User: A tryptophan, flanked on its helix by a lysine and an arginine, stands out in the binding site of this bacterial toxin.

The target sequence is: MKQFKWDSTKNAWLKKNRGISFEDILLDIQNGKLLDKVETSNPEKYPGQKIFIVDHDGYCVLVPHIEIDAMIFLKTLFPSRVATKIYKSMLTTASVKKGGKGDR

The starting minibinder is: QNFSYNFKSIKDEEEFQEKFEDSLERKMKIVKKLVGEDEDPEIEGKQENLDLAFKIGDLYEKKDPKNEKIIKKLLKKLKKLIKKLKKKNQ

This is the structural model for those sequences.
Amino acid sequence: MKQFKWDSTKNAWLKKNRGISFEDILLDIQNGKLLDKVETSNPEKYPGQKIFIVDHDGYCVLVPHIEIDAMIFLKTLFPSRVATKIYKSMLTTASVKKGGKGDR
Amino acid sequence: QNFSYNFKSIKDEEEFQEKFEDSLERKMKIVKKLVGEDEDPEIEGKQENLDLAFKIGDLYEKKDPKNEKIIKKLLKKLKKLIKKLKKKNQ
């Protein structure tokens, strides 16, 4: 079982400035919305980094991270129009998603 | 101040995003040309097709003639998968 970690000050900044928190991403991943894990560009500058591509409410968010032992450290996140276009057919259609509320 | 060890600044993050997004887009454009699709060929939305496309793009960008055989083989496989997916989406 892997543990997700992040810098709390960075998380607050992301929430305020990009409208998405690492908690949002964690929930997306737990709900099966991790679309892909891709190698980083420029690995000499970013050794050990990989990028999660996450479906966040029908839009792709790119999440650079590194795995340290049994932990995954989330470095930052940014919404991506480019990734949204590429992964379009795998994305949640947020306006038509009803959710699984059969027992309520 | 310093937010995390990993990116030195917001500008560094933005530069990474631009370069990473350019890399994804470039690989997809290369593969779309090699497959021969002229319109919106997002490699039809299967993760395995995207993984194959990125592998082909990576090999192609190395510009190593030794990779020509493997690129050709992988392209043939990808074309087959795309045809299956297009018929399914009709």
């Amino acid at each position: 079982m892997k543990q997700f970690k992040w810098d709390s000050t960075k998380n607050a900044w992301l929430k305020k400035n990009r409208g998405i928190s690492f908690e949002d991403i964690l929930l997306d991943i737990q709900n099966g919305k991790l679309l892909d894990k891709v190698e980083t560009s420029n690995p000499e500058k970013y050794p050990g980094q990989k990028i999660f591509i996450v479906d966040h409410d029908g839009y792709c968010v790119l999440v650079p991270h590194i795995e340290i032992d049994a932990m995954i450290f989330l470095k930052t996140l940014f919404p991506s129009r480019v990734a949204t276009k590429i992964y379009k057919s795998m994305l949640t259609t947020a306006s038509v998603k009803k959710g699984g509320k059969g027992d309520r | 101040q310093n937010f995390s060890y990993n990116f030195k600044s917001i500008k560094d993050e933005e530069e990474f995003q631009e370069k990473f997004e350019d890399s994804l887009e470039r690989k997809m454009k290369i593969v779309k040309k090699l497959v021969g699709e002229d319109e919106d060929p997002e490699i039809e939305g299967k993760q395995e097709n995207l993984d194959l496309a990125f592998k082909i793009g990576d090999l192609y960008e190395k510009k190593d003639p030794k990779n020509e055989k493997i690129i050709k083989k992988l392209l043939k496989k990808l074309k087959k998968l795309i045809k299956k997916l297009k018929k399914k989406n009709q």

How do they meet?

Expert: All structures here are computed, and each verdict on binding is a prediction drawn from a modelled interface, not a measurement. The binder's first helix runs from that tryptophan, target W13, past target F78 to target V82 and I86. The preceding loop and later helices add contacts. Mutations are always in the binder, and each variant is compared with the template, the best design so far.

User: Do F16I and Q17L tend to improve or spoil binding?

Expert: They tend to spoil predicted binding. In the first helix, binder F16 lies against target Y46, I51, P64 and F78, whereas isoleucine reaches only Y46. Binder L17 adds nonpolar contacts but gives up a hydrogen bond to the target P79 backbone, and binder D12 loses its links to target K45 and Y46. Either mutation could be responsible.

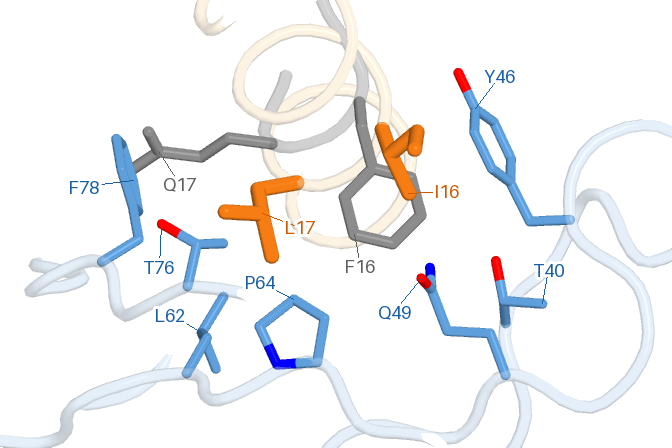
F16I and Q17L near target Y46, P64 and F78, with old side chains gray, new ones orange and target residues blue. Throughout, dashed lines are the polar contacts of just the one model drawn; the text follows the consensus of the predictions, so the two can differ.

User: Do I10V and Q47S make the binder stickier?

Expert: No, it is predicted to be about equally sticky, so the template stays. Valine in the first helix still touches target W13. Serine in the third keeps contact with target M90 but drops glutamine's hydrogen bond to the target L35 backbone. Together, the shorter side chains seem tolerated.

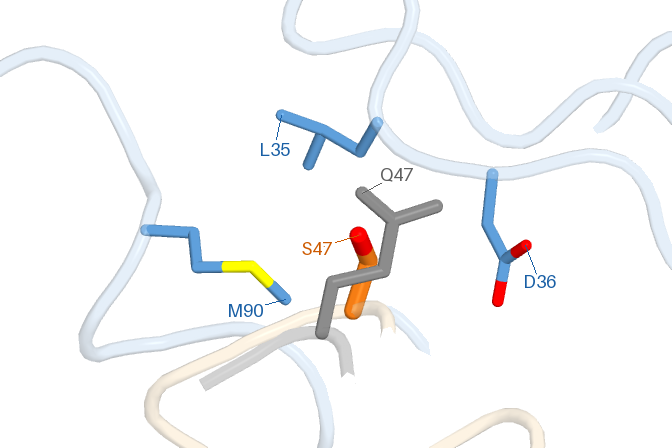
Q47S beside target L35, D36 and M90.

User: Does the variant with E13K and F16L bind less or more avidly?

Expert: Far less avidly, by prediction, with no reliable bound arrangement. Binder E13, in the first helix, forms salt bridges with target K10 and R18 and a hydrogen bond to target T76. Lysine would plausibly be repelled there, though the binder also loses its F16 ring.

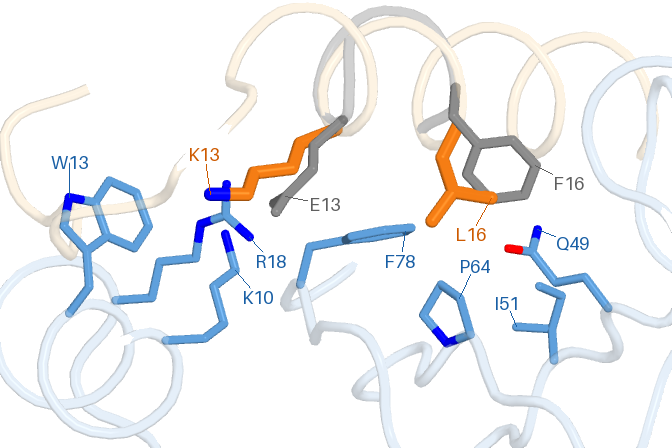
E13K and F16L laid onto the earlier pose, near target K10, R18, I51 and F78.

User: Claim: the variant with E42Q and K46S binds better than the template. Agree or disagree?

Expert: Agree, it is predicted to bind better, and it becomes the template. Binder E42, in the second helix, only grazes the target, and glutamine makes no lasting contact. Loop position 46 stays marginal, near target M90. Elsewhere, binder F3 meets target F73 and the binder Y5 backbone bonds to target K75, while binder G45 loses its bond to target S89. Contacts at the mutated positions do not explain the gain.

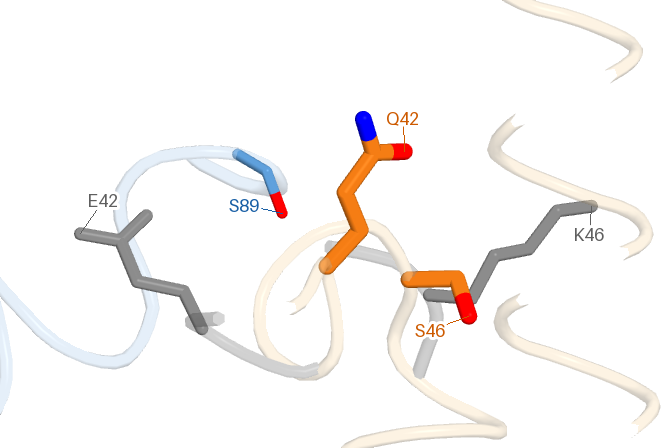
E42Q and K46S near target S89, with the old binder laid onto the new pose.

User: Do I10F and E13D strengthen or weaken the complex?

Expert: They weaken the modelled complex. Phenylalanine still rests on target W13. Aspartate keeps the salt bridge to target K10 but loses the one to R18 and the hydrogen bond to T76, suggesting that reach matters as well as charge. The bulkier residue at position 10 may contribute too, and binder D12 loses its bridge to target K45.

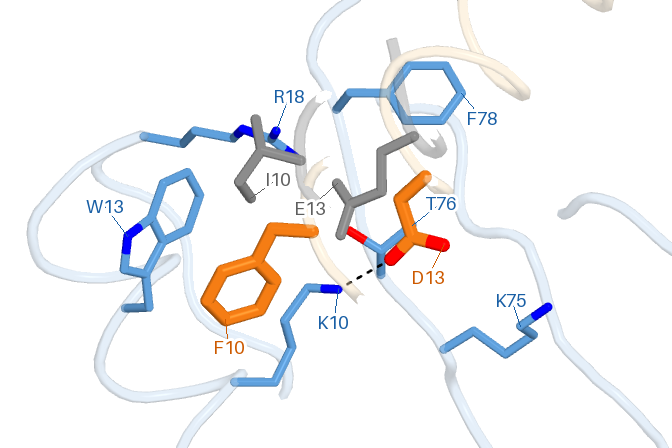
I10F and E13D among target K10, W13, R18 and T76.

User: Is binding improved or spoiled by F16I with D51L?

Expert: Spoiled, in the prediction. Binder D51, in the third helix, sits near the like charge of target D36, and leucine replaces that with a contact to target M90. But isoleucine at 16 again touches only target Y46. Losing the ring probably outweighs the gains, which include a salt bridge from binder E15 to target K45.

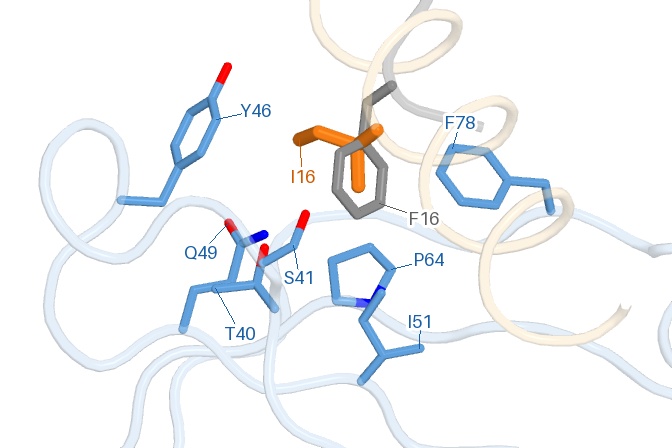
F16I with target Y46, I51, P64 and F78.

User: Is the binder stickier with I10V and E44Q?

Expert: Yes, it is predicted to be stickier, and both mutations join the template. Valine keeps target W13. In the second helix, glutamine, like glutamate, lies against target I86 and bonds through its backbone to target S89. Binder L50 gains target M90. With contacts so similar, removing the charge may be what helps, but neither mutation is tested alone.

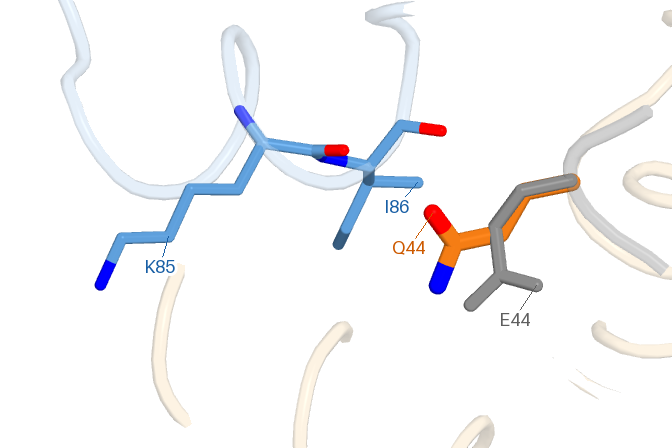
E44Q beside target K85 and I86.

User: With F7M and Q47H, does it bind less or more avidly?

Expert: Less avidly, as computed. Binder F7, in the opening loop, nestles among target Y46, P64, K75 and T76, and methionine loses the last two. Its binder neighbours Y5 and N6 also lose contacts. Histidine keeps the hydrogen bond that binder Q47 now makes to target D36 and adds target L35 and M90, so the loop seems the likelier source of the loss.

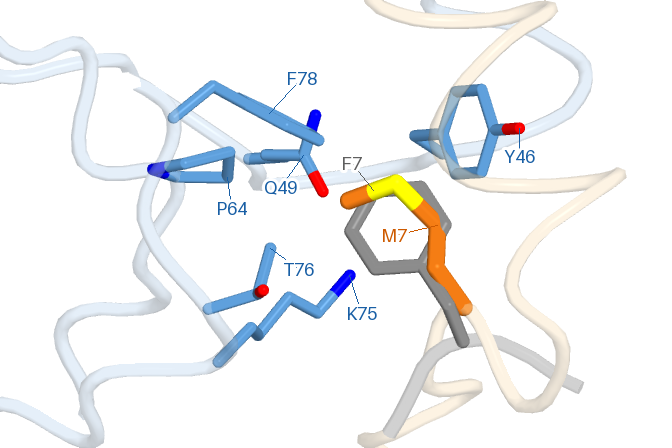
F7M among target Y46, P64, K75 and T76.

User: Claim: E18K with Q44M makes a better binder. Agree or disagree?

Expert: Disagree; it is expected to bind worse. Position 18, in the first helix, has no stable target contact either way. Methionine at 44 loses target I86 and S89, and binder Q47 lets go of target D36. New contacts from binder G45 to target S89 and binder F54 to target Y87 apparently do not compensate.

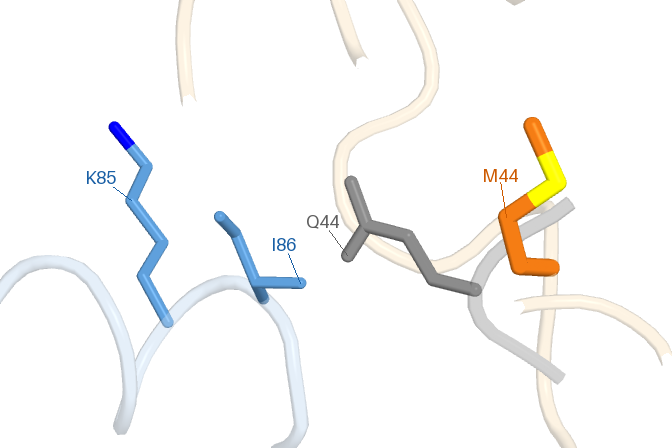
Q44M next to target K85 and I86.

User: Do F20R and Q47E strengthen or weaken the complex?

Expert: They are predicted to weaken it greatly, leaving the binder's placement uncertain. Binder F20, in the first helix, covers target V38, I51 and L62, a nonpolar patch ill suited to arginine. Glutamate at 47 would put a negative charge beside target D36. Either mismatch could account for the result.

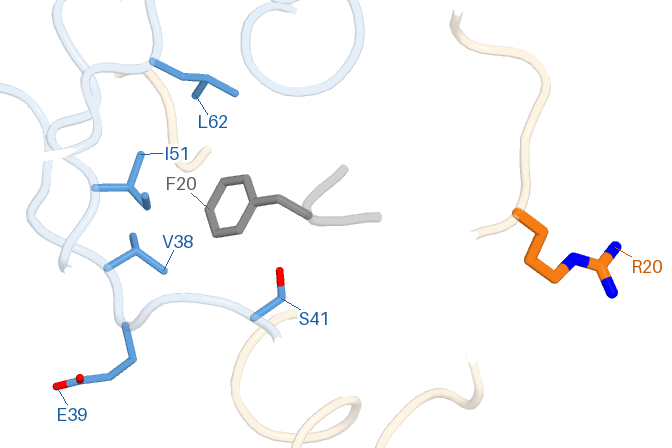
F20R laid onto the earlier pose, by target V38, I51 and L62.

User: Do F7Y and E21T tend to improve or spoil binding?

Expert: They spoil predicted binding badly, and no dependable pose emerges. Tyrosine adds a hydroxyl that may not fit where binder F7 sits. Binder E21, in the first helix, hydrogen-bonds to target S80 and touches target V82; threonine is shorter and less comfortable in a helix. The effects cannot be separated.

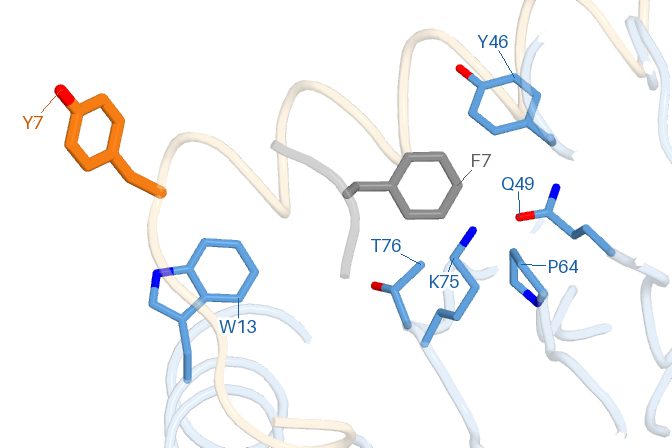
F7Y laid onto the earlier pose, among target Y46, P64, K75 and T76.

User: Do N6I and F54Y make it stickier?

Expert: No, it is predicted to be far less sticky, with no trustworthy placement. Binder N6, in the opening loop, hydrogen-bonds to target D7, which an isoleucine side chain cannot do. Binder F54, in the third helix, only brushes target I86 and Y87, so tyrosine might instead disturb the binder's own packing.

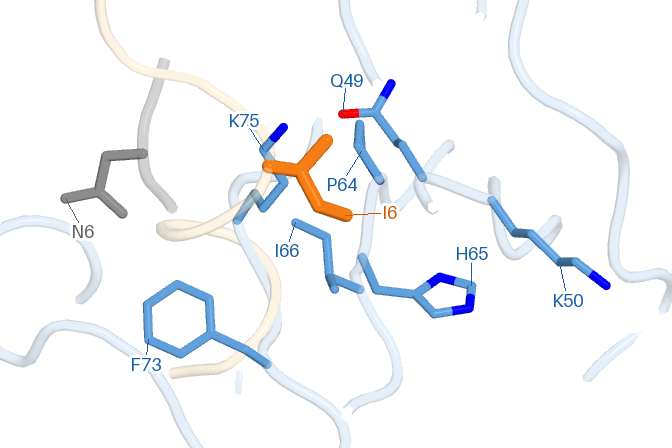
N6I laid onto the earlier pose, near target I66, F73 and K75.

User: Does the variant with F16M and S46L bind less or more avidly?

Expert: Far less avidly, in the model. Methionine touches the same target residues as binder F16, while leucine loses serine's faint contacts with target S89 and M90. Nearby, binder Q44, Q47 and L50 each shed an interaction, with target S89, D36 and M90 respectively. A disturbed loop or the missing flat ring could matter, but the contacts hardly explain so large a drop.

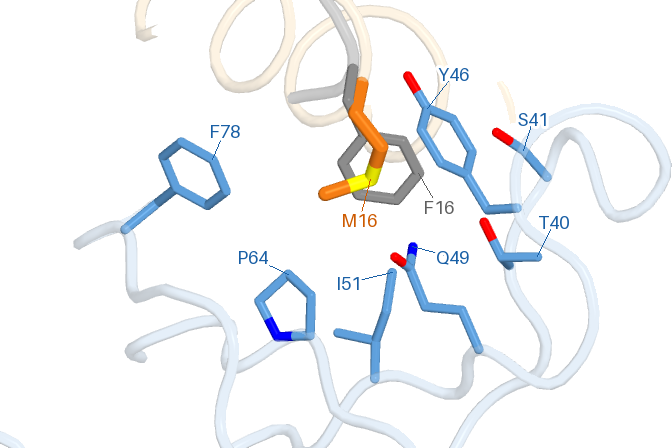
F16M amid target Y46, I51, P64 and F78.

User: Claim: the variant with P41V and Q44E beats the template. Agree or disagree?

Expert: Disagree; its predicted binding is worse. Neither proline nor valine at 41, in the second helix, holds the target. Glutamate keeps glutamine's contacts, though binder L50 loses target M90. This fits a preference for glutamine at 44, but replacing proline may also alter the helix.

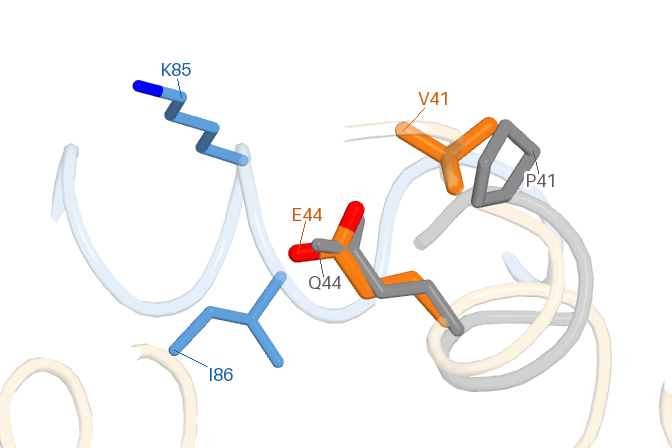
P41V and Q44E with target K85 and I86.

User: Is the complex strengthened or weakened by E21K and M28R?

Expert: Greatly weakened, by prediction, with no convincing bound structure. Lysine reverses the charge of the binder residue that bonds to target S80, next to target R81. Arginine replaces a first-helix methionine that skims target I86. Both add positive charge near a target helix carrying R81 and K85, which is plausibly unfavorable.

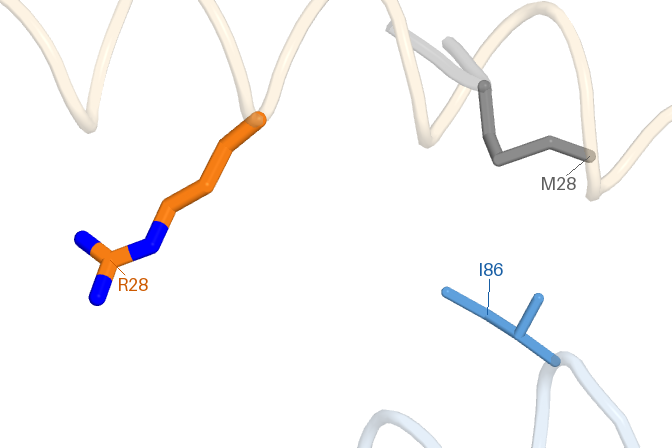
M28R laid onto the earlier pose, beside target I86.

User: Is it stickier with F7Q and E21Q?

Expert: No, far less sticky as computed, and its position is unresolved. Glutamine at 7 removes the ring lying against target Y46 and P64. At 21 it could still hydrogen-bond to target S80, but lacks the charge. Because the ring goes at the same time, the need for that charge remains unproven.

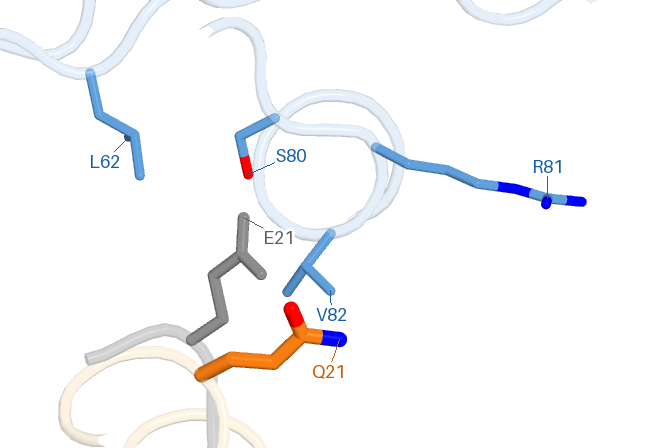
E21Q laid onto the earlier pose, near target S80, R81 and V82.

User: With Q47S and K84E, does it bind less or more avidly?

Expert: More avidly, by prediction, and this variant becomes the template. Serine still touches target D36 but without the hydrogen bond, and binder L50 loses target M90. Position 84, in the fourth helix, has no persistent target contact before or after. The contacts do not explain the gain. Since Q47S earlier appears in a neutral pair, a more negative binder may suit this lysine-rich target, though the templates differ.

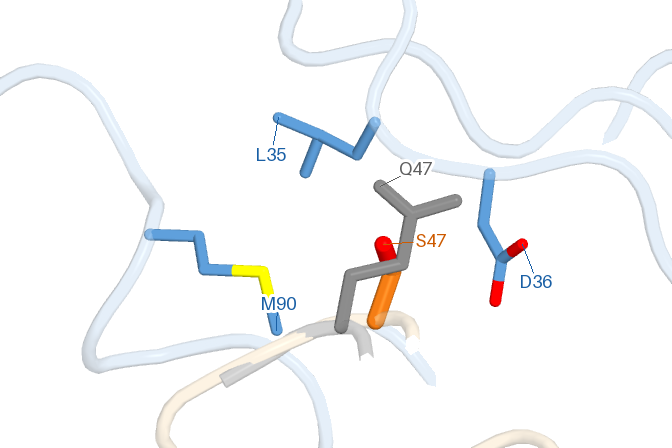
Q47S near target L35, D36 and M90.

User: Claim: E13W with S47K makes a better binder. Agree or disagree?

Expert: Disagree; it is predicted to bind far worse. Tryptophan only leans on target T76, losing the hydrogen bond there, the contact with target F78 and the salt bridges to target K10 and R18. Lysine at 47 scarcely reaches target D36 despite its opposite charge, and binder N6 loses its bond to target D7. The missing salt bridges are the likeliest cause.

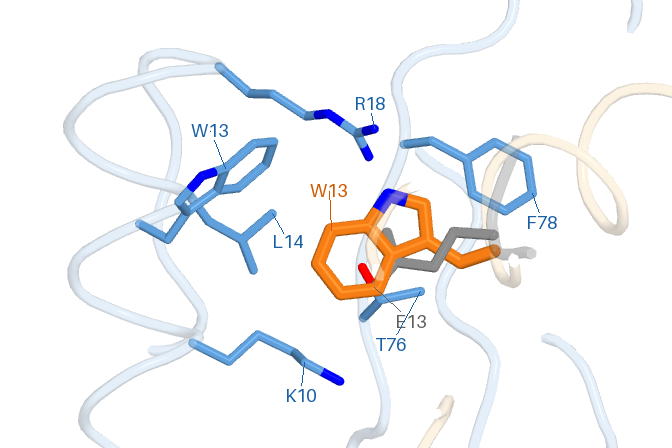
E13W among target K10, W13, R18 and T76.

User: Which design comes out best overall?

Expert: The one carrying I10V, E42Q, E44Q, K46S, Q47S and K84E. It is predicted to bind far better than the start, and its interface is modelled with confidence.

Its sequence is: QNFSYNFKSVKDEEEFQEKFEDSLERKMKIVKKLVGEDEDPQIQGSSENLDLAFKIGDLYEKKDPKNEKIIKKLLKKLKKLIKELKKKNQ

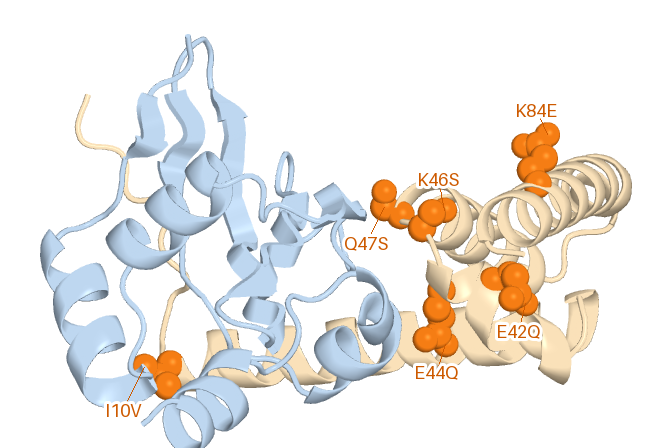
The whole final complex, with the target pale blue, the binder pale orange and side chains that differ from the start as orange spheres.

User: What does this target want from a binder?

Expert: The predictions favor phenylalanines at binder positions 7, 16 and 20, covering the nonpolar surface around target V38, Y46, I51, L62, P64 and F78. Around them they favor polar partners: a long acidic side chain at binder 13 for target K10 and R18, binder D12 for target K45, binder E21 for target S80 and binder N6 for target D7. Valine at binder 10 suffices for target W13, while binder L24 and L50 cover target I86.

At the edge, the favored design has neutral polar residues, glutamine at 42 and 44 and serine at 46 and 47, plus glutamate at 84 outside the interface. The predictions disfavor replacing those central phenylalanines, shortening the acid at 13, placing positive charge at 13, 20 or 21, and putting greasy side chains at 6, 44 or 46. Because the mutations come in pairs, each single-position preference remains an inference.